Biochemist: The target is an MmcQ/YjbR family DNA-binding protein from Neisseriaceae: MSTQRSFLTDYIAQQYAVSPEFLWRHHPNYAVFRHAHNQKWFAIIMRVSGSLIGKNNENQYDIVNLKLPPEWVTQLSGQQGFAPAYHMNKRHWLSVYLDNSLPEKQLLSLLHESFTQTK

The starting nanobody, numbered sequentially rather than by an antibody scheme, is: QLQLVESGGGLVQAGGSLRLSCTASGFAFYMGWFRQGPGKEREFVASIFVLKGTTYYADSVKGRFTISRDNAKNTLYLQMNSLKSEDTAVYYCAAALTETPLTLSNVDYWGKGTRVTVSS

Backbone model:
Amino acid sequence: MSTQRSFLTDYIAQQYAVSPEFLWRHHPNYAVFRHAHNQKWFAIIMRVSGSLIGKNNENQYDIVNLKLPPEWVTQLSGQQGFAPAYHMNKRHWLSVYLDNSLPEKQLLSLLHESFTQTK
Amino acid sequence: QLQLVESGGGLVQAGGSLRLSCTASGFAFYMGWFRQGPGKEREFVASIFVLKGTTYYADSVKGRFTISRDNAKNTLYLQMNSLKSEDTAVYYCAAALTETPLTLSNVDYWGKGTRVTVSS
Repeated sequence: MSTQRSFLTDYIAQQYAVSPEFLWRHHPNYAVFRHAHNQKWFAIIMRVSGSLIGKNNENQYDIVNLKLPPEWVTQLSGQQGFAPAYHMNKRHWLSVYLDNSLPEKQLLSLLHESFTQTK
Repeated sequence: QLQLVESGGGLVQAGGSLRLSCTASGFAFYMGWFRQGPGKEREFVASIFVLKGTTYYADSVKGRFTISRDNAKNTLYLQMNSLKSEDTAVYYCAAALTETPLTLSNVDYWGKGTRVTVSS
């Protein structure tokens, strides 16, 4: 079954021509996507245990960290489908659950903003 | 699925005021109001970019209408003052899931509409 994680990975490859990079030996599933011209990261796709993201369980969650304007991070942090950034600066980054809770169009709009913010 | 429920329409005398409400069931980048008068095309009235609070108005309503949003209640408002007979229309709440400014072509969800009748 195709996952929102795999959909997003394929979308980034097709639309932005960016392949994932795996930068941590101890976190082999953490996929970094960055601009070729300035090396800035615009997305990090990860599978994480619920205990690492403030859930009371060890279920596995797919998330993407996106870089967004700080006022957007503040406004979105309390809404369904979002969490404070895991592993990244929480003022400028936000975690989005890749569990189909956000409509695809909306997820892609947030991705595009992160891509634009880091150009 | 995003659900939009409007309320607040009714009959009002010219020069009067009405406040429309629209409650949304989830997040959208843009929320706004369109209206359709008798025998006319649906037209833009006002919108708000939810994340920054930036507002936009059609020229015909600038200075008379104010769009606002209560984040806690996820509710959009349109305060309509100094109403004129040409404001008579069905008013539709609209939402867009992208950051592209709200237009007829990029609305993703519509409300059922609420009727406003302005009598002379």

Structural biologist: Every structure and binding effect here is computed, not measured.

Biochemist: What do K52F and D108Q do in the first step?

Structural biologist: The binder's Lys52 grazes the target's Glu71 and Trp72, and its Asp108 forms a salt bridge with target Lys105. The pair scores below the starting design, which remains the incumbent. The variant cannot be placed reliably, so loss of the salt bridge is only a possible cause.

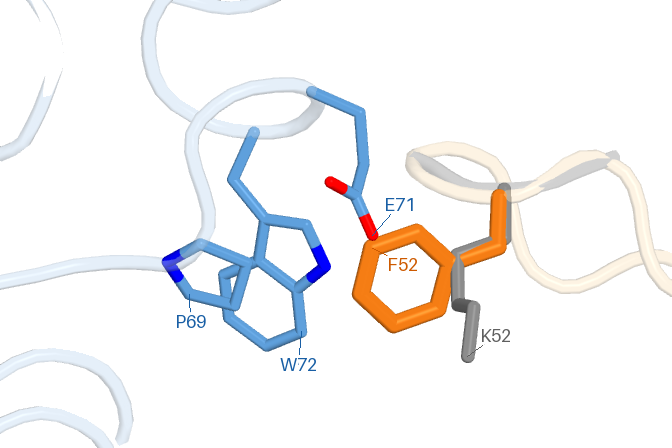
K52F is overlaid on the starting pose, with the old side chain gray, the new one orange, and target Pro69, Glu71 and Trp72 blue. Here and below, any dashes link polar atoms that lie close in one sampled model; the text follows the consensus of the predictions, so the two can differ.

Biochemist: And F27L with K52R?

Structural biologist: Binder Phe27 lies against target Leu76, Gln79 and Gln106, with a backbone hydrogen bond to the last, while Lys52 makes only its glancing contacts. This variant is predicted to bind far better and becomes the incumbent. Leu27 keeps the bond and meets target Phe82, and Arg52 forms a salt bridge with target Glu71. The binder's Phe29 also shifts from target Trp72 and Ser109 toward Gln106. Either the hydrophobic fit or the charge pairing could explain the gain.

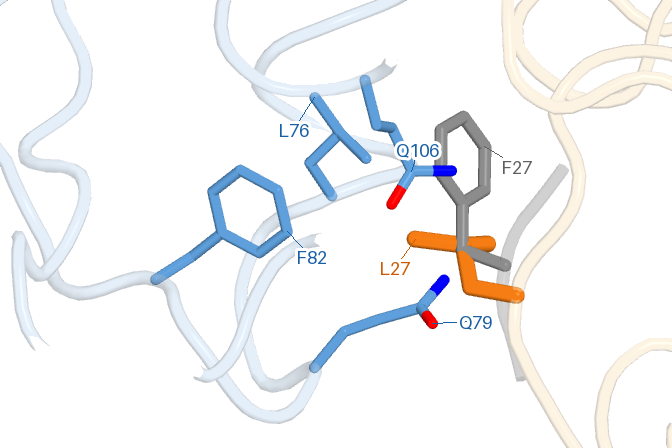
F27L is shown with target Leu76, Gln79, Phe82 and Gln106.

Biochemist: How about A28M and F29S?

Structural biologist: Binder Ala28 just brushes target Gln106, while Phe29 rests against that residue and target Leu110. The result scores far below the incumbent, with no dependable binding geometry. Serine probably leaves Leu110 uncovered, though the methionine may also contribute.

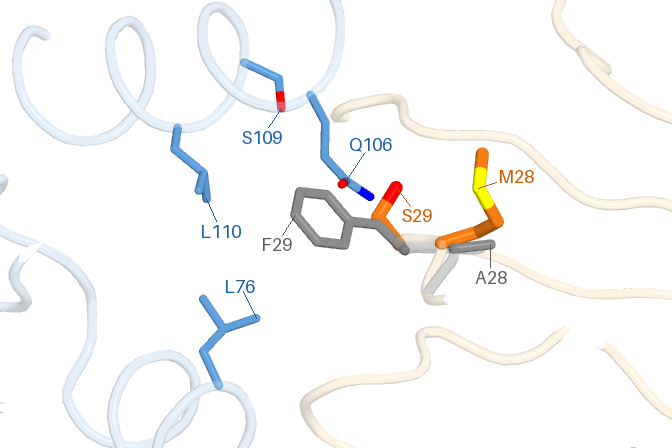
F29S and A28M are overlaid on the earlier pose near target Gln106, Ser109 and Leu110.

Biochemist: What does L97D do alone?

Structural biologist: Binder Leu97 touches target Pro103 and has a backbone hydrogen bond to target Gln106. Predicted binding is far worse, and the arrangement of the complex is uncertain. Trading a nonpolar contact for a charge that prefers water may be costly in this background.

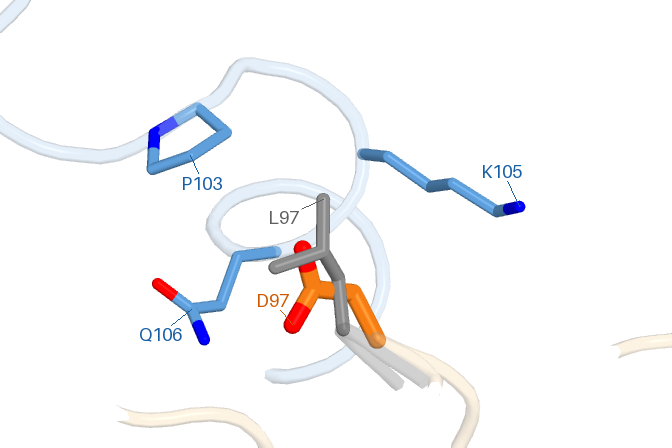
L97D is overlaid on the earlier pose beside target Pro103, Lys105 and Gln106.

Biochemist: What about F29L with V50I?

Structural biologist: The binder's Phe29 covers target Gln106 and Leu110, and its Val50 hardly reaches target Gln75. This step scores below the incumbent. Leu29 only skims the target and Ile50 makes no lasting contact, although binder Leu27 gains contact with Gln106. Leucine may be too small to replace the ring.

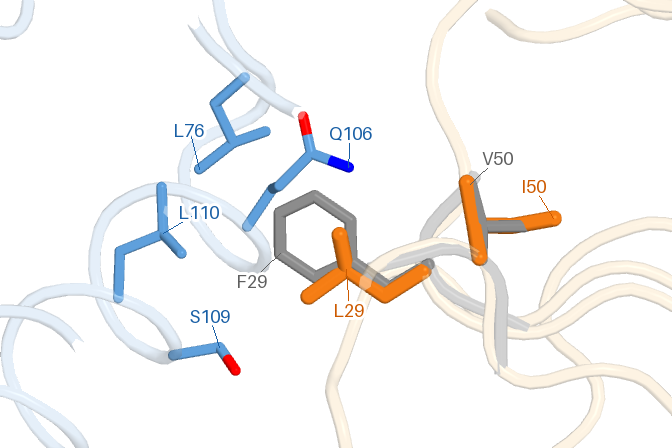
F29L and V50I appear with target Leu76, Gln106, Ser109 and Leu110.

Biochemist: And the substitution E99M?

Structural biologist: Binder Glu99 lies against target Trp72 and hydrogen-bonds to target Ser109, close to the like charge of target Glu113. The methionine variant is predicted to bind better and is carried forward. Met99 contacts Trp72, Ser109 and Leu110 on the target, though binder Leu97 loses its backbone bond. A flexible, uncharged chain probably relieves repulsion while fitting the nonpolar surface between these helices.

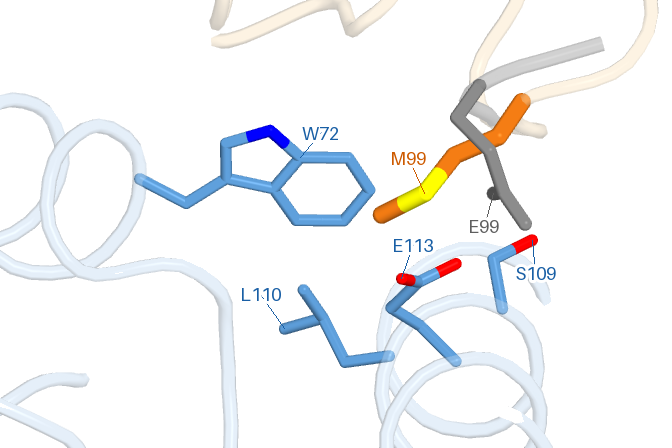
E99M is shown among target Trp72, Ser109, Leu110 and Glu113.

Biochemist: What happens with F49Y, L97W and D108Y together?

Structural biologist: In the binder, Phe49 touches target Trp72, Leu97 touches target Pro103 and Gln106, and Asp108 pairs with target Lys105. The combination scores far below the incumbent and yields no trustworthy pose. Added bulk or the missing charge pair could be responsible.

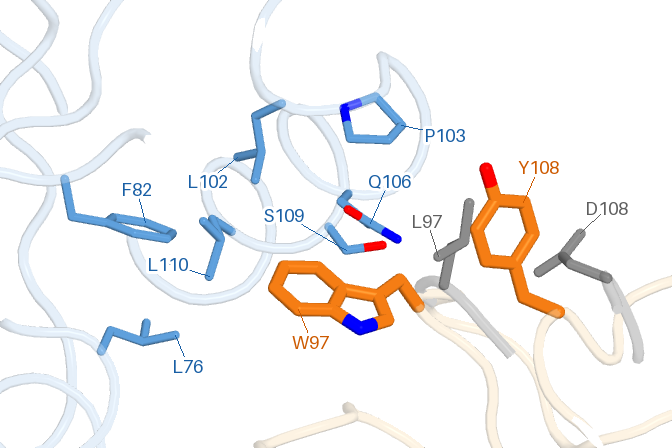
L97W and D108Y appear with target residues including Pro103, Gln106 and Ser109.

Biochemist: How does L97D fare now that the binder has Met99?

Structural biologist: Leu97 here sits against target Pro103 and Gln106. The variant is predicted to bind worse than the incumbent. Asp97 keeps both contacts, adds target Lys105 and hydrogen-bonds to Gln106, so the contacts do not explain the drop. Stripping water from the carboxylate may cost more than they return.

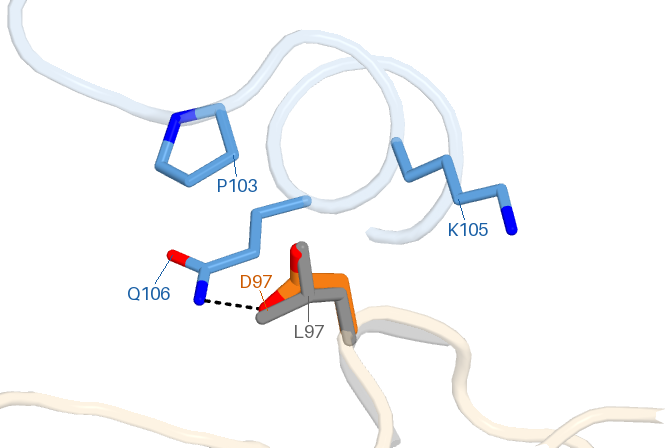
L97D is shown beside target Pro103, Lys105 and Gln106.

Biochemist: And L97D combined with L27Y?

Structural biologist: Binder Leu27 meets target Phe82 and has its backbone bond to target Gln106, and Leu97 starts as before. The pair scores below the incumbent. Tyr27 keeps that bond but leaves Phe82 for target Leu76 and Gln79, hydrogen-bonding to target Gln75, while Asp97 repeats its previous contacts. Extra hydrogen bonds apparently do not guarantee a gain.

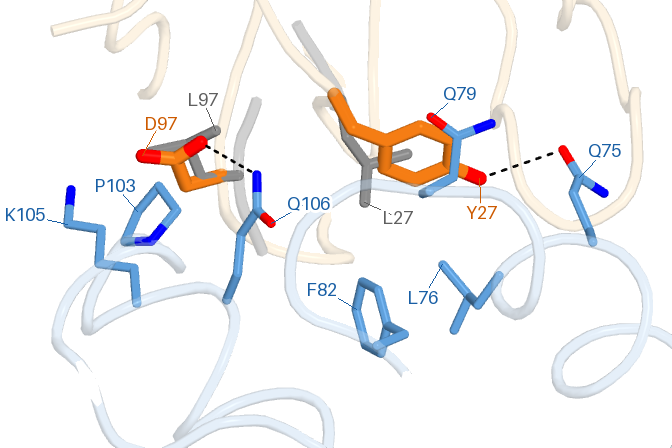
L97D and L27Y appear with target residues including Gln75, Phe82, Lys105 and Gln106.

Biochemist: And L97D combined with A28T and A96S?

Structural biologist: Binder Ala28 grazes target Gln106, Ala96 has no persistent contact, and Leu97 still touches target Pro103 and Gln106. This design scores above the incumbent and replaces it. Asp97 again engages target Pro103, Lys105 and Gln106, while Thr28 and Ser96 add no contacts. Elsewhere, binder Leu27 settles against target Leu76 and Gln106, and binder Leu51 gains a backbone hydrogen bond to target Gln75 as binder Asn71 loses its bond there. Since L97D alone scores lower, one or both companions seem to help, perhaps by adjusting the loops.

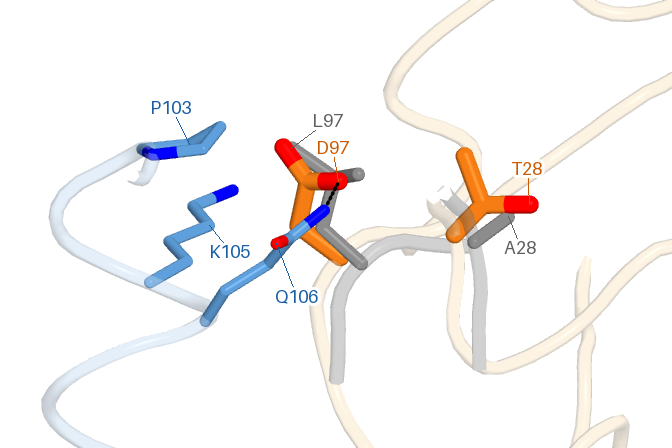
L97D and A28T are shown with target Pro103, Lys105 and Gln106.

Biochemist: What follows from F49H and M99Q?

Structural biologist: The binder's Phe49 and Met99 both touch target Trp72, and Met99 also reaches target Ser109 and Leu110. The prediction is for far worse binding. Both new residues retain Trp72, but Gln99 loses Leu110 while hydrogen-bonding to Ser109, and binder Arg52 switches from target Glu71 to Glu113. This patch probably prefers nonpolar partners.

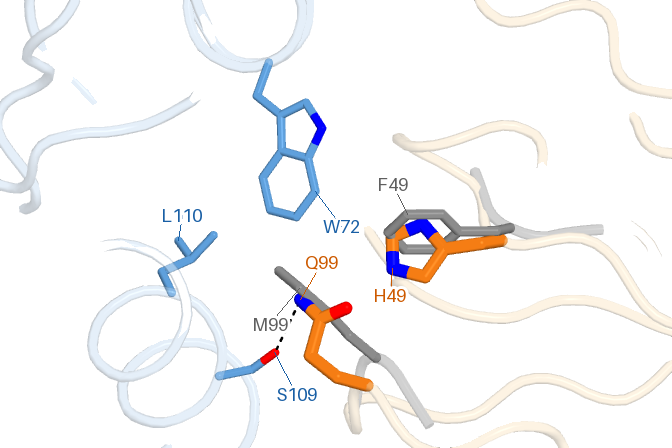
M99Q and F49H appear beside target Trp72, Ser109 and Leu110.

Biochemist: What about L27W with L51A?

Structural biologist: Binder Leu27 nestles among target Leu76, Phe82 and Gln106. Binder Leu51 covers target Trp72 and Leu76, alongside its backbone bond to Gln75. The variant scores far below the incumbent, and its placement is unresolved. Tryptophan may crowd one site, or alanine underfill the other.

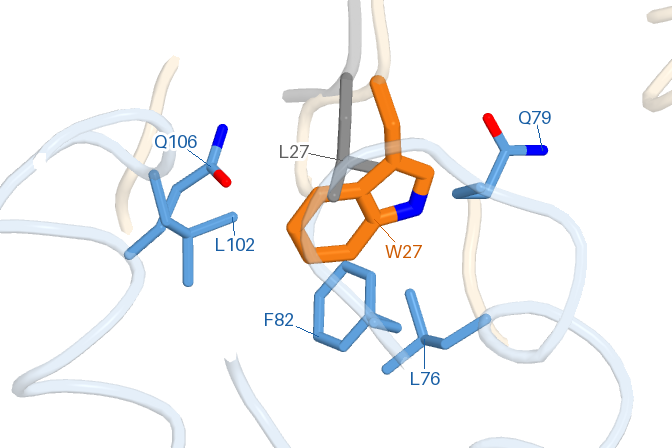
L27W is shown with target Leu76, Gln79, Phe82, Leu102 and Gln106.

Biochemist: And F29Y with T98N?

Structural biologist: Binder Phe29 now lies across target Gln106, Ser109 and Leu110, and Thr98 touches target Lys105. With these substitutions, the design is predicted to bind far worse. Without a reliable complex, an unfavorably buried tyrosine hydroxyl is only a guess, and Asn98 may share the blame.

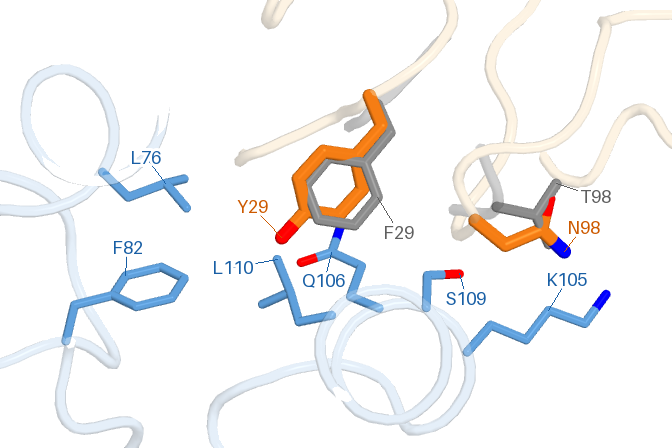
F29Y and T98N are overlaid on the earlier pose near target Lys105, Gln106, Ser109 and Leu110.

Biochemist: What does F29R do by itself?

Structural biologist: It replaces that same binder ring, which rests on the target helix bearing Gln106, Ser109 and Leu110. Arginine scores far below phenylalanine. No convincing pose emerges, but a charged group plausibly suits this partly hydrophobic surface poorly.

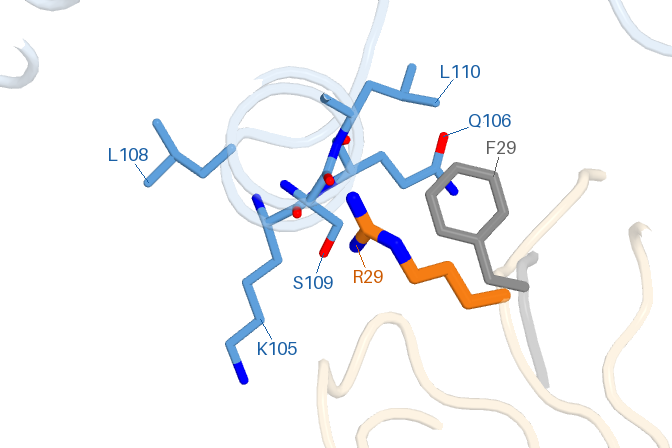
F29R is overlaid on the earlier pose near target Gln106, Ser109 and Leu110.

Biochemist: How do F29I, V50Q and R52Y fare together?

Structural biologist: Besides binder Phe29 on that helix, they replace Val50, at the fringe of target Gln75, and Arg52, the partner of target Glu71. Predicted binding is far worse, and the new contacts cannot be assigned. Losing the ring or the salt bridge could each matter.

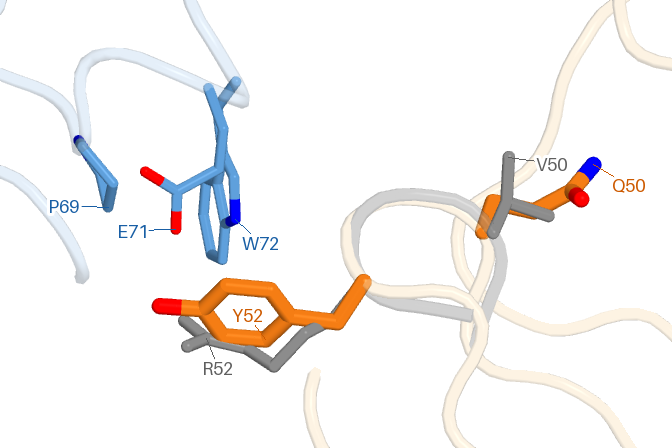
R52Y and V50Q are overlaid on the earlier pose beside target Pro69, Glu71 and Trp72.

Biochemist: What about D97Q with M99W?

Structural biologist: Binder Asp97 contacts target Pro103, Lys105 and Gln106, hydrogen-bonding to the last, and Met99 spans target Trp72, Ser109 and Leu110. The variant is predicted to bind far worse, with no settled geometry. A rigid indole may not fit where methionine bends, and glutamine removes a negative charge beside Lys105.

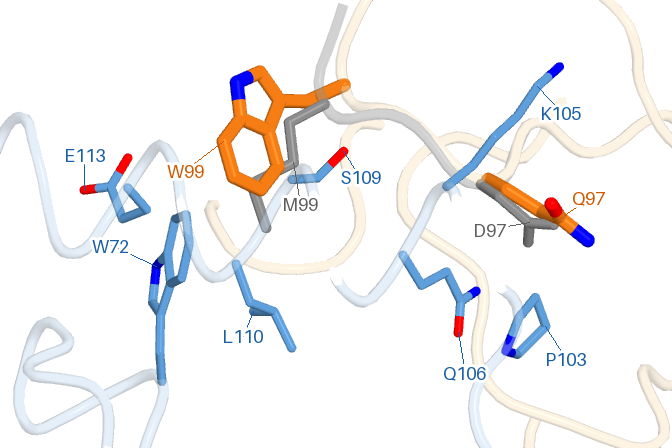
D97Q and M99W appear with target residues including Trp72, Lys105, Gln106 and Leu110.

Biochemist: And R52Y alone?

Structural biologist: This isolates the binder arginine that pairs with target Glu71. The substitution scores far below the incumbent. Tyr52 leans on target Glu71 and Trp72 but offers no positive charge, and binder Leu51 loses its backbone bond while Met99 leaves target Leu110. Charge pairing seems important, and since the original lysine scarcely reaches Glu71, arginine's length and shape probably count too.

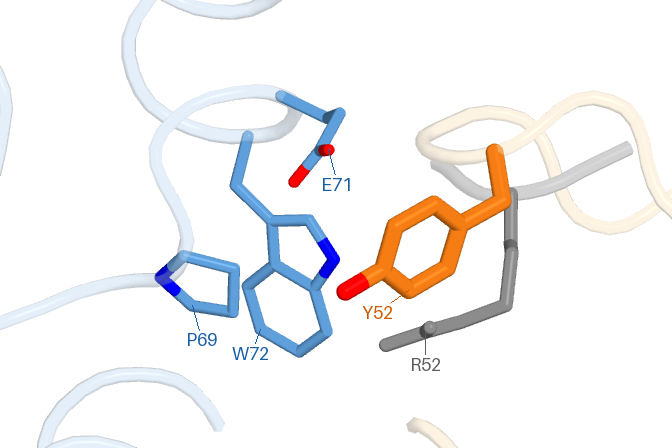
R52Y is shown beside target Pro69, Glu71 and Trp72.

Biochemist: How about M99L with D108Y?

Structural biologist: Binder Met99 spans target Trp72, Ser109 and Leu110, and Asp108 forms its salt bridge with target Lys105. This step scores far below the incumbent. Leu99 misses Leu110, and Tyr108 touches Lys105 without pairing with its charge. Shorter reach, the lost bridge or both may be responsible.

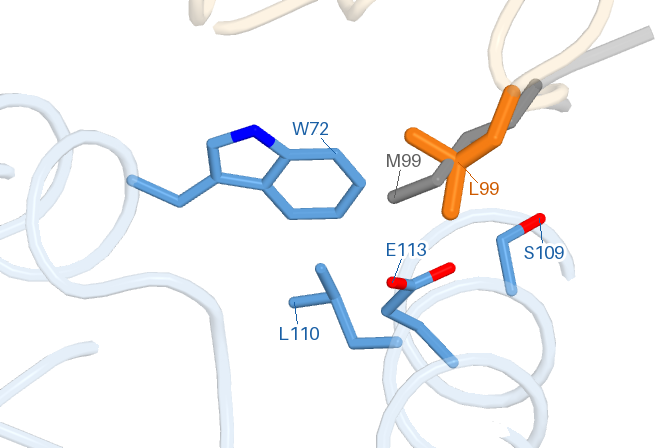
M99L is shown among target Trp72, Ser109, Leu110 and Glu113.

Biochemist: Which design comes out best overall?

Structural biologist: The one carrying F27L, A28T, K52R, A96S, L97D and E99M, which has a confidently modelled interface and is predicted to bind far better than the start: QLQLVESGGGLVQAGGSLRLSCTASGLTFYMGWFRQGPGKEREFVASIFVLRGTTYYADSVKGRFTISRDNAKNTLYLQMNSLKSEDTAVYYCAASDTMTPLTLSNVDYWGKGTRVTVSS

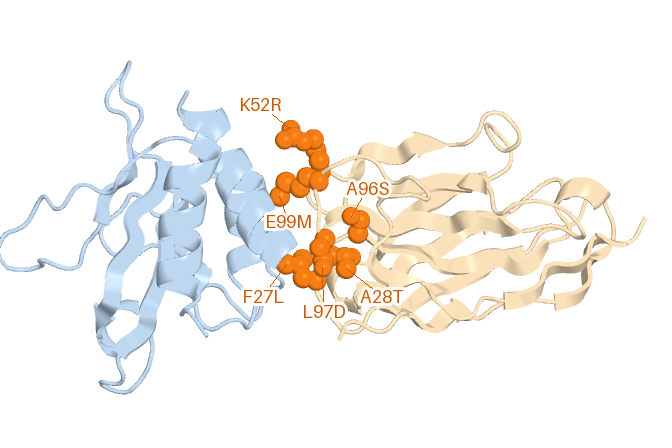
The whole final complex is shown with the target pale blue, the binder pale orange and the substituted side chains as orange spheres.

Biochemist: What does this target want from a binder?

Structural biologist: The predictions favor a closely fitted nonpolar center. The binder's Leu27 meets target Leu76 and Phe82, its Phe29 covers target Leu110, and its Phe49, Leu51 and flexible Met99 gather around target Trp72. Complementary charges flank these, with binder Arg52 facing target Glu71 and binder Asp108 facing target Lys105, which binder Thr98 also touches. Binder Asp97 is favored only in the company of Thr28 and Ser96.

The predictions argue against replacing the binder's Phe29 or Arg52, putting acidic or polar groups at 99, enlarging 27, 97 or 99 to bulky aromatics, and neutralizing 108, though much of that evidence comes from combined substitutions.